# Changing a minibinder against an RNase NYN domain-containing protein

Target, an RNase NYN domain-containing protein from the FCB group (possibly a single domain of it): MPDTTPLPSARSIDAQIQAEAHPERVMGEKPAVVDGSNVAHFGETGASVENIGLVCDKLIEQGWDPIVISDAALRHQIDNGSAYERMVREGTIVQAPAGTDADYFILSYARRLHAHIVSNDRFRDREQAFPEARDRIIRYMIVDGEVVLEQRAKQRRD

Starting minibinder, 63 residues: ETMKEKSVRLFKKALGNKKQAKDFAKFVIDMFLGINPEYSQNPEKRAEGERLKKMFTAAIAAM

Co-folded model of the target and the binder:
Amino acid sequence: MPDTTPLPSARSIDAQIQAEAHPERVMGEKPAVVDGSNVAHFGETGASVENIGLVCDKLIEQGWDPIVISDAALRHQIDNGSAYERMVREGTIVQAPAGTDADYFILSYARRLHAHIVSNDRFRDREQAFPEARDRIIRYMIVDGEVVLEQRAKQRRD
Amino acid sequence: ETMKEKSVRLFKKALGNKKQAKDFAKFVIDMFLGINPEYSQNPEKRAEGERLKKMFTAAIAAM
Repeated sequence: MPDTTPLPSARSIDAQIQAEAHPERVMGEKPAVVDGSNVAHFGETGASVENIGLVCDKLIEQGWDPIVISDAALRHQIDNGSAYERMVREGTIVQAPAGTDADYFILSYARRLHAHIVSNDRFRDREQAFPEARDRIIRYMIVDGEVVLEQRAKQRRD
Repeated sequence: ETMKEKSVRLFKKALGNKKQAKDFAKFVIDMFLGINPEYSQNPEKRAEGERLKKMFTAAIAAM
């Protein structure tokens, strides 16, 4: 019987998730994967580390345990590099490796953790590979430094 | 503070920018009237959402 090998990028992403794990990090019962580039770029002011902080703070307030996934480019775009690098050192931000598909990394990470995803991106170009993502996305708005998270009905487990 | 009260308060802050106000209004209206059945199928919460929709639409049109 011929074996079906998964796509190289998918296998590579799984290996990178393992390599980027922070052993000291203990995920709570409500993990939330934050799309770092989407949140940082919210609005019209360029990439903001403050946006990331605001969204994470709101998530914590509502009982989520956030982990931010950033693409490799974000570190060069962000408005406060030292704050960004501190968040990376603390394990709050996990950087997708350079040359990887950041959306696939976010979706794979969320799948592994059984987490919801905080992003205004619907990931429609990934729907076939990640059909579960549609029901796990939490959209958000930031108005004058204040975050509103989309409220969704809890999904029933069968 | 209820989600209705927060929505009105933040909408007022968004009125300085028409695109921001439209985007925020759509986000709130979708939440109350579409995405969450606990809102959209509860007569009291749905009526609340319909009132917010009217309020936000009128305010945007006046911009």

The site centres on target strands carrying the nonpolar Met141, Val143 and Val148, bordered by the charged Arg139, Asp144, Glu146 and Glu150. The binder meets it mainly through its first two helices. All structures are computer models, and all effects on binding are predicted from them rather than measured.

Each candidate changes the binder and is compared with the parent sequence, the best design so far.

## Candidate 1

Arginine 9 to alanine alters a helix 1 residue that forms a salt bridge with target Glu146. The variant is predicted to be far less able to bind. No reliable bound arrangement emerges, suggesting that the charge pair helps position the helix. Arg9 stays.

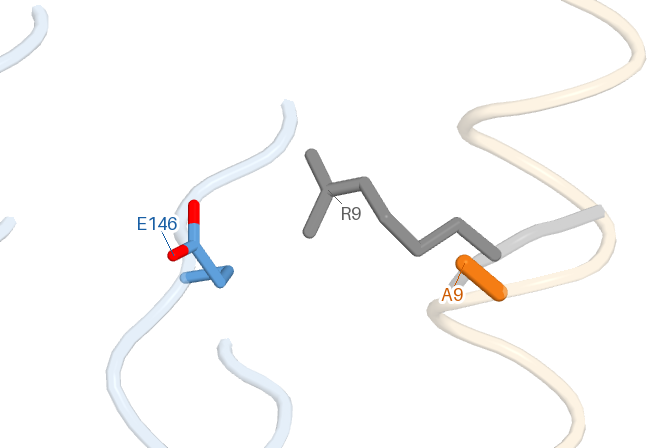
Arginine 9 to alanine beside target Glu146, with the old side chain gray, the new one orange and target residues blue. Only one of the repeated predictions is pictured each time, with dashes for its possible hydrogen bonds; some don't hold up in repeat predictions, and the text doesn't count them.

## Candidate 2

Methionine 3 to alanine shortens a helix 1 side chain resting on target Val148. For this change, predicted binding is lower. Ala3 makes no lasting contact, probably because its methyl group cannot reach the valine. Met3 stays.

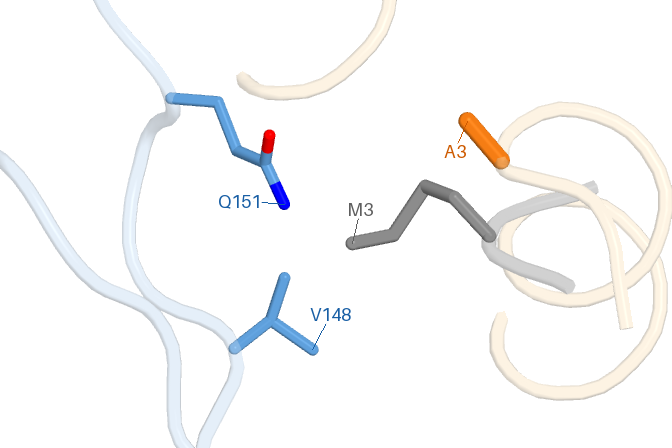
Methionine 3 to alanine, with target Val148 and Gln151.

## Candidate 3

Glutamine 20 to methionine replaces a helix 2 residue that only grazes target Ile142 and Val143. Predicted affinity improves. Met20 lies against target Phe42, where its flexible, nonpolar side chain likely suits the aromatic ring better than an amide does. This becomes the parent sequence.

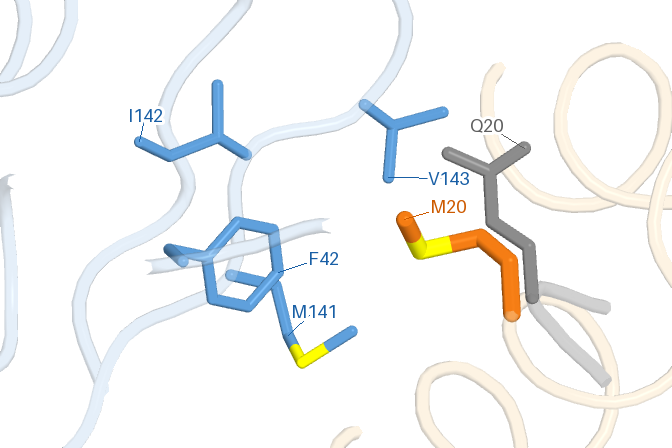
Glutamine 20 to methionine, with target Phe42, Met141, Ile142 and Val143.

## Candidate 4

This candidate combines arginine 9 to tryptophan, phenylalanine 24 to glutamate and phenylalanine 27 to asparagine. Arg9 pairs with target Glu146. On helix 2, Phe24 covers target Met141 and Val143, while Phe27 meets target Arg139, Tyr140, Met141, Val148 and Glu150.

Modelled engagement is greatly reduced, and no convincing complex forms. Losing a salt bridge and both rings plausibly explains this, though their shares cannot be separated. None of the changes is kept.

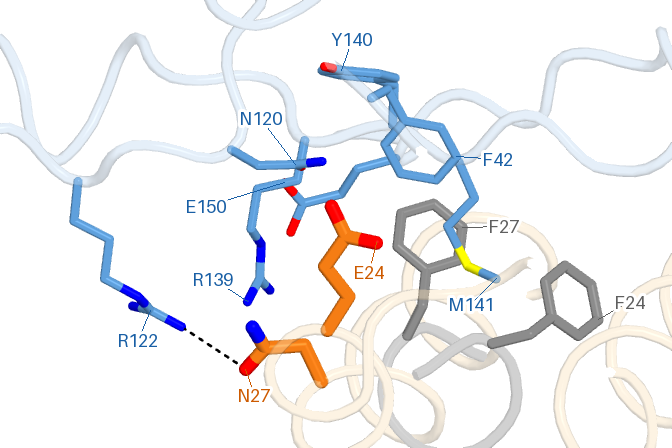
Phenylalanine 27 to asparagine and phenylalanine 24 to glutamate, near target Arg139, Tyr140 and Met141.

## Candidate 5

Here the change is arginine 51 to glutamate, at a helix 4 position with no stable target contact. Binding is predicted to be enhanced. Glu51 makes no stable contact either, so the contacts do not explain the gain. It joins the parent sequence.

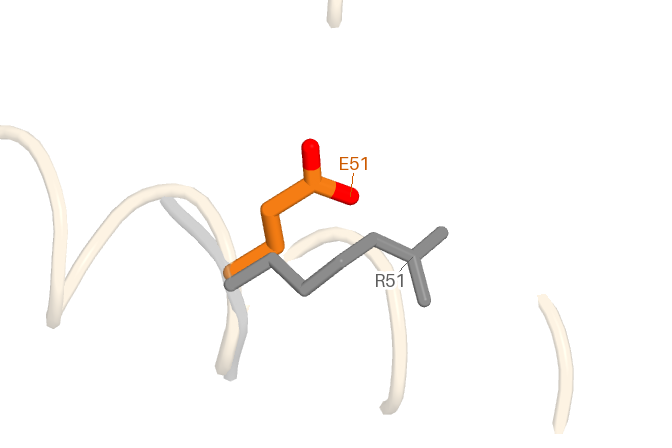
Arginine 51 to glutamate, with no target residue near enough to draw.

## Candidate 6

Aspartate 30 to leucine replaces the helix 2 salt bridge partner of target Arg139. The variant is expected to bind less well. Leu30 only brushes that arginine, and binder Met31 and Ile35 lose their packing against target Gln151 and Glu150, respectively. The bridge may secure this whole edge. Asp30 stays.

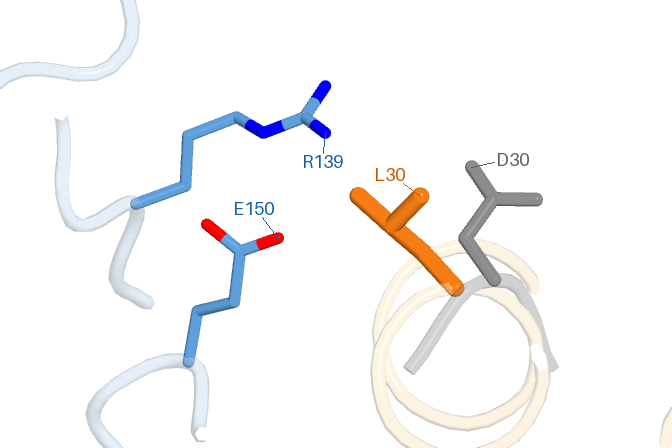
Aspartate 30 to leucine, with target Arg139 and Glu150.

## Candidate 7

Alanine 14 to leucine, aspartate 23 to lysine and isoleucine 35 to serine come together. Ala14 on helix 1 skims target Val143, Asp23 on helix 2 skims target Met141, and loop residue Ile35 rests against target Glu150.

For the combination, computed binding is higher. Leu14 now packs against the valine, Lys23 still only skims the methionine, and Ser35 hydrogen-bonds to the glutamate. Fuller nonpolar packing and a polar partner for the carboxylate could both help, but neither is isolated. All three changes enter the parent sequence.

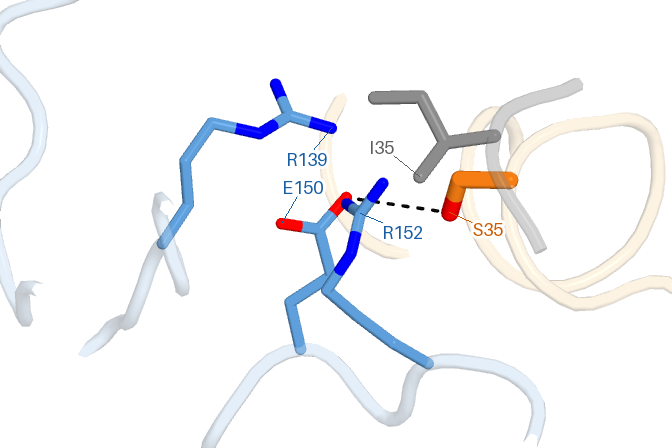
Isoleucine 35 to serine, with target Arg139, Glu150 and Arg152.

## Candidate 8

The changes are methionine 20 to isoleucine, lysine 23 to arginine and phenylalanine 27 to alanine. Met20 touches target Phe42, Lys23 grazes target Met141, and Phe27 spans the target strands.

Predicted affinity worsens sharply, and the binder shifts. Arg23 gains hydrogen bonds to target Asn120 and the Tyr140 backbone, packing against target Met141 and a salt bridge to target Glu150, but lies near the target's like-charged Arg139. Ile20 and Ala27 hardly reach the target. Binder Phe24 gains target Val148 as Met3 loses it, and the binder's Arg9 and Asp30 bridges break. The new contacts apparently cannot offset the losses, and the candidate is dropped.

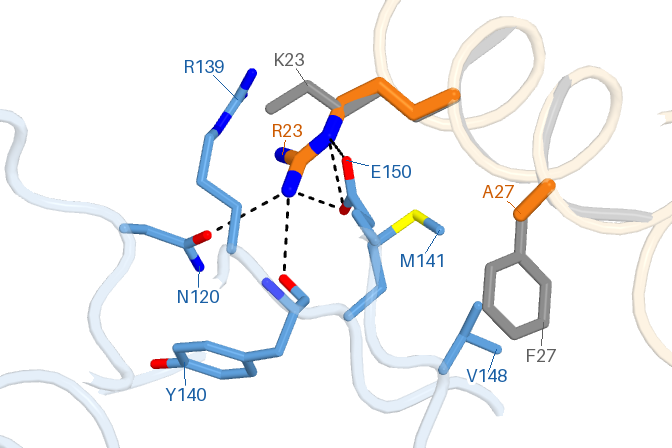
Phenylalanine 27 to alanine and lysine 23 to arginine near target Asn120, Met141 and Glu150, with the old binder overlaid on the new pose.

## Candidate 9

Asparagine 17 to lysine alters a loop residue with no persistent target contact. Modelled engagement is comparable to that of the parent sequence. Lys17 also finds no steady partner, and a new salt bridge from binder Lys23 to target Glu44 brings no evident benefit. Asn17 stays.

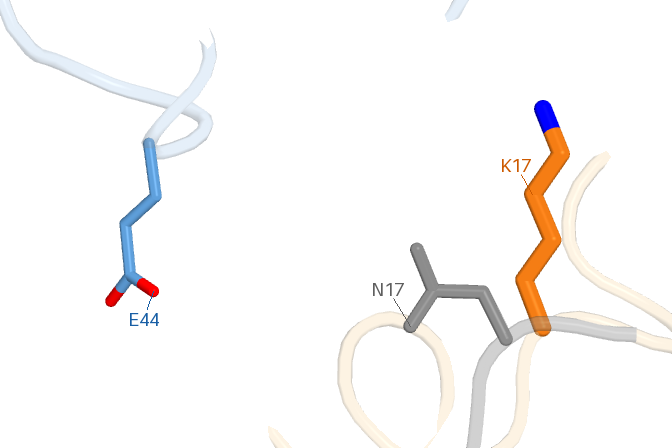
Asparagine 17 to lysine, with target Glu44.

## Candidate 10

Here phenylalanine 27 to proline replaces the ring lying across target Met141, Val148 and their neighbours. Predicted binding is greatly diminished, with no dependable placement on the target. Proline removes the broad aromatic surface and probably also distorts helix 2. Phe27 stays.

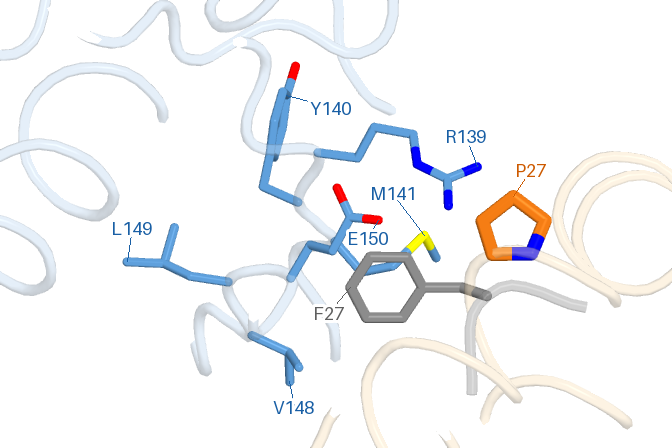
Phenylalanine 27 to proline, with target Tyr140, Met141 and Val148.

## Candidate 11

Leucine 14 to methionine accompanies glutamate 38 to methionine and tyrosine 39 to phenylalanine. Leu14 touches target Val143, while the other two, on helix 3, have no regular target partner.

The variant is predicted to be much less able to bind. Met14 keeps the valine contact, Met38 reaches target Ala153 and Phe39 reaches target Gln151, while binder Lys13 stops packing against target Asp144. These contacts do not readily explain so large a drop. The parent sequence stands.

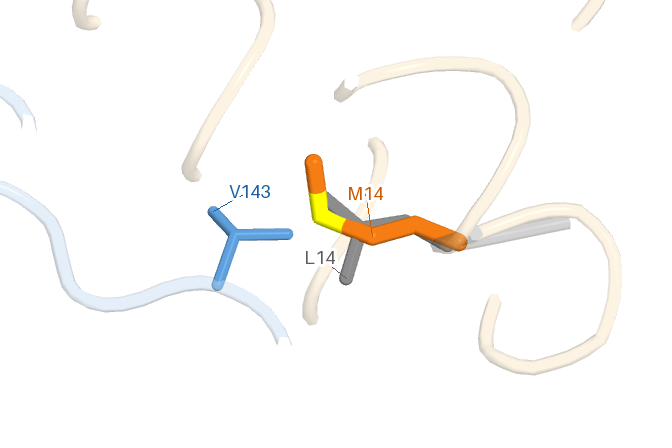
Leucine 14 to methionine, with target Val143.

## Candidate 12

Phenylalanine 24 to tryptophan enlarges the ring covering target Met141 and Val143. For this change, predicted binding is about steady. Trp24 keeps both contacts and adds target Val148. However, binder Met3 loses that valine, and target Glu150 loses binder Met31 while nearing the binder's like-charged Asp30. Gains and losses may cancel. Phe24 stays.

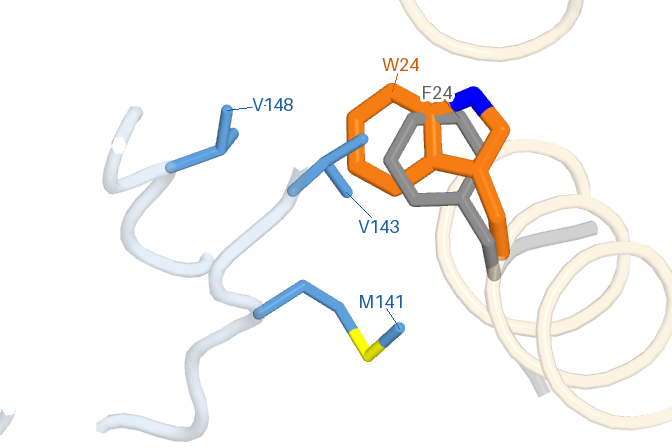
Phenylalanine 24 to tryptophan, with target Met141, Val143 and Val148.

## Candidate 13

Phenylalanine 24 to leucine swaps the same ring, over target Met141 and Val143, for a branched side chain. Computed affinity worsens greatly. Leu24 holds only the methionine, suggesting that a nonpolar residue here must be broad enough to cover both. The change is not kept.

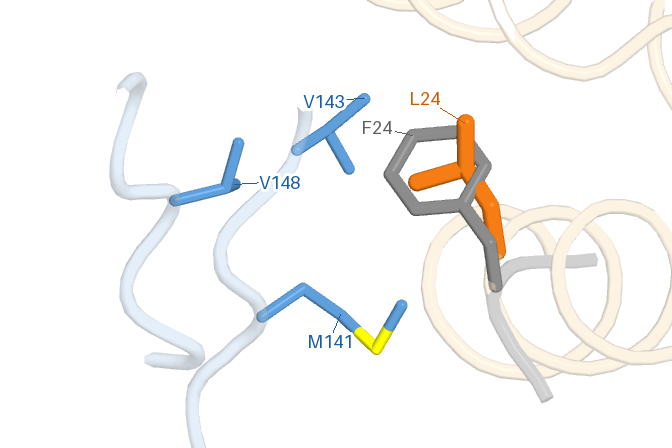
Phenylalanine 24 to leucine, with target Met141, Val143 and Val148.

## Candidate 14

Phenylalanine 27 to lysine puts a charge where the ring meets the target strands and Arg139. Modelled engagement is heavily reduced, and the binder has no well-defined position. Burying a positive charge beside a target arginine is likely costly, as is losing the ring. Phe27 stays.

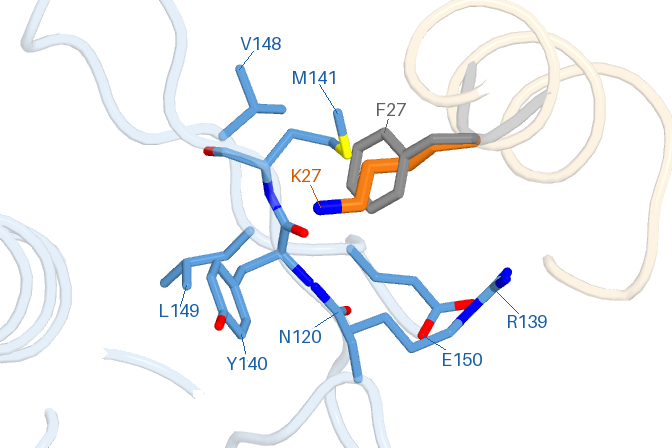
Phenylalanine 27 to lysine, overlaid on the earlier design's pose, with target Arg139, Met141 and Glu150.

## Candidate 15

Here methionine 20 to isoleucine is examined alone, at the contact with target Phe42. Binding is predicted to be much diminished. Ile20 has no stable contact, and binder Asp30 loses its bridge to target Arg139. Isoleucine is shorter and branches near the backbone, so it probably lacks the necessary reach. Met20 stays.

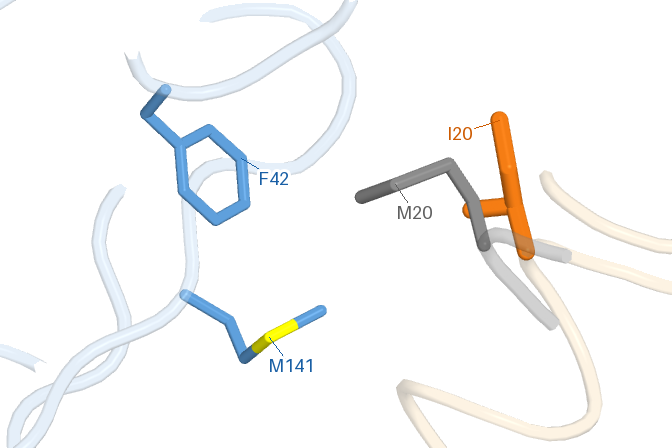
Methionine 20 to isoleucine, with target Phe42 and Met141.

## Candidate 16

Phenylalanine 27 to glutamine exchanges the ring against target Tyr140, Met141 and Val148 for a neutral amide. The variant is expected to bind far less well. Gln27 hydrogen-bonds to target Asn120 and the Tyr140 backbone, but binder Leu10 leaves target Val143 and binder Lys13 loses its bridge to target Asp144. Hydrogen bonds seem a poor substitute for the ring's packing. Phe27 stays.

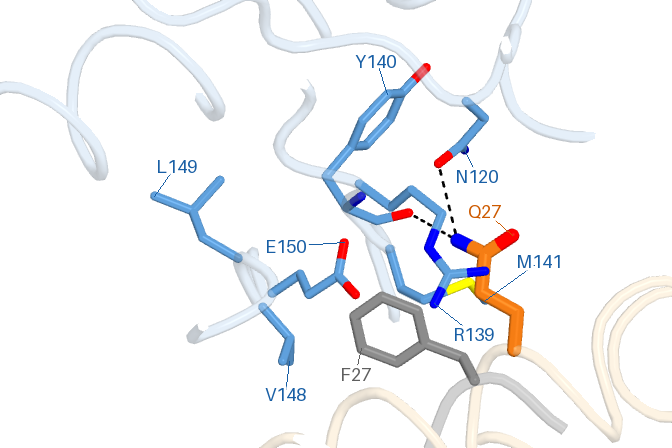
Phenylalanine 27 to glutamine, with target Asn120, Tyr140, Met141 and Val148.

## Candidate 17

Phenylalanine 24 to histidine changes the type of ring over target Met141 and Val143. For this change, predicted binding is far lower, and no trustworthy complex results. Histidine is aromatic but probably too small and polar for this patch. Phe24 stays.

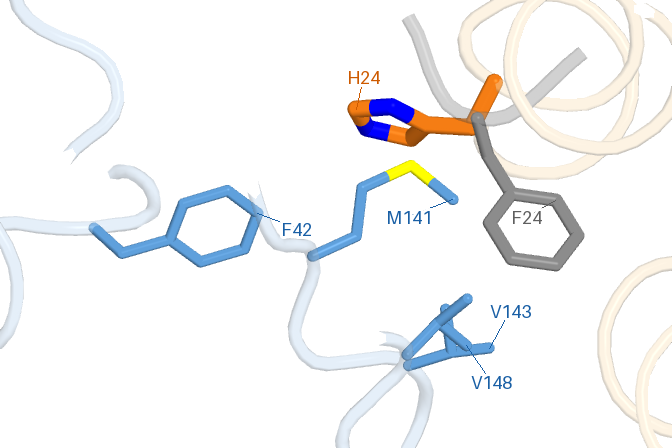
Phenylalanine 24 to histidine, with target Phe42, Met141, Val143 and Val148.

## The final design

The best design is candidate 7, predicted to bind far better than the start. It carries alanine 14 to leucine, glutamine 20 to methionine, aspartate 23 to lysine, isoleucine 35 to serine and arginine 51 to glutamate.

Final sequence: ETMKEKSVRLFKKLLGNKKMAKKFAKFVIDMFLGSNPEYSQNPEKRAEGEELKKMFTAAIAAM

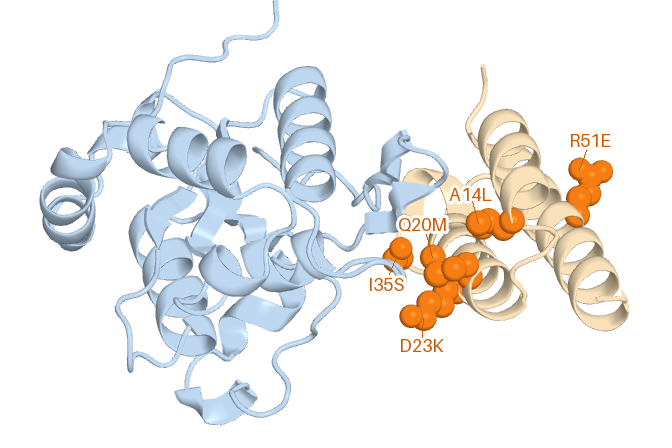
The final complex, with the target pale blue, the binder pale orange and side chains that differ from the start as orange spheres.

## What this target wants

The predictions favor a nonpolar centre built on binder helix 2: phenylalanine at 27, phenylalanine or tryptophan at 24, and methionine at 20 to reach target Phe42. Helix 1 extends this surface, with Met3 on target Val148 and Leu10 and Leu14 on target Val143.

At the rim, they favor complementary charges, especially binder Arg9 with target Glu146 and binder Asp30 with target Arg139. The final model also pairs binder Lys13 with target Asp144 and binder Ser35 with target Glu150. The binder's Leu14, Lys23 and Ser35 are supported only as a group, and the predicted benefit of Glu51 is unexplained.

The predictions argue against proline or polar residues at binder position 27, smaller or polar residues at 24, shortening the methionines at 3 and 20, and removing the salt bridges at 9 and 30.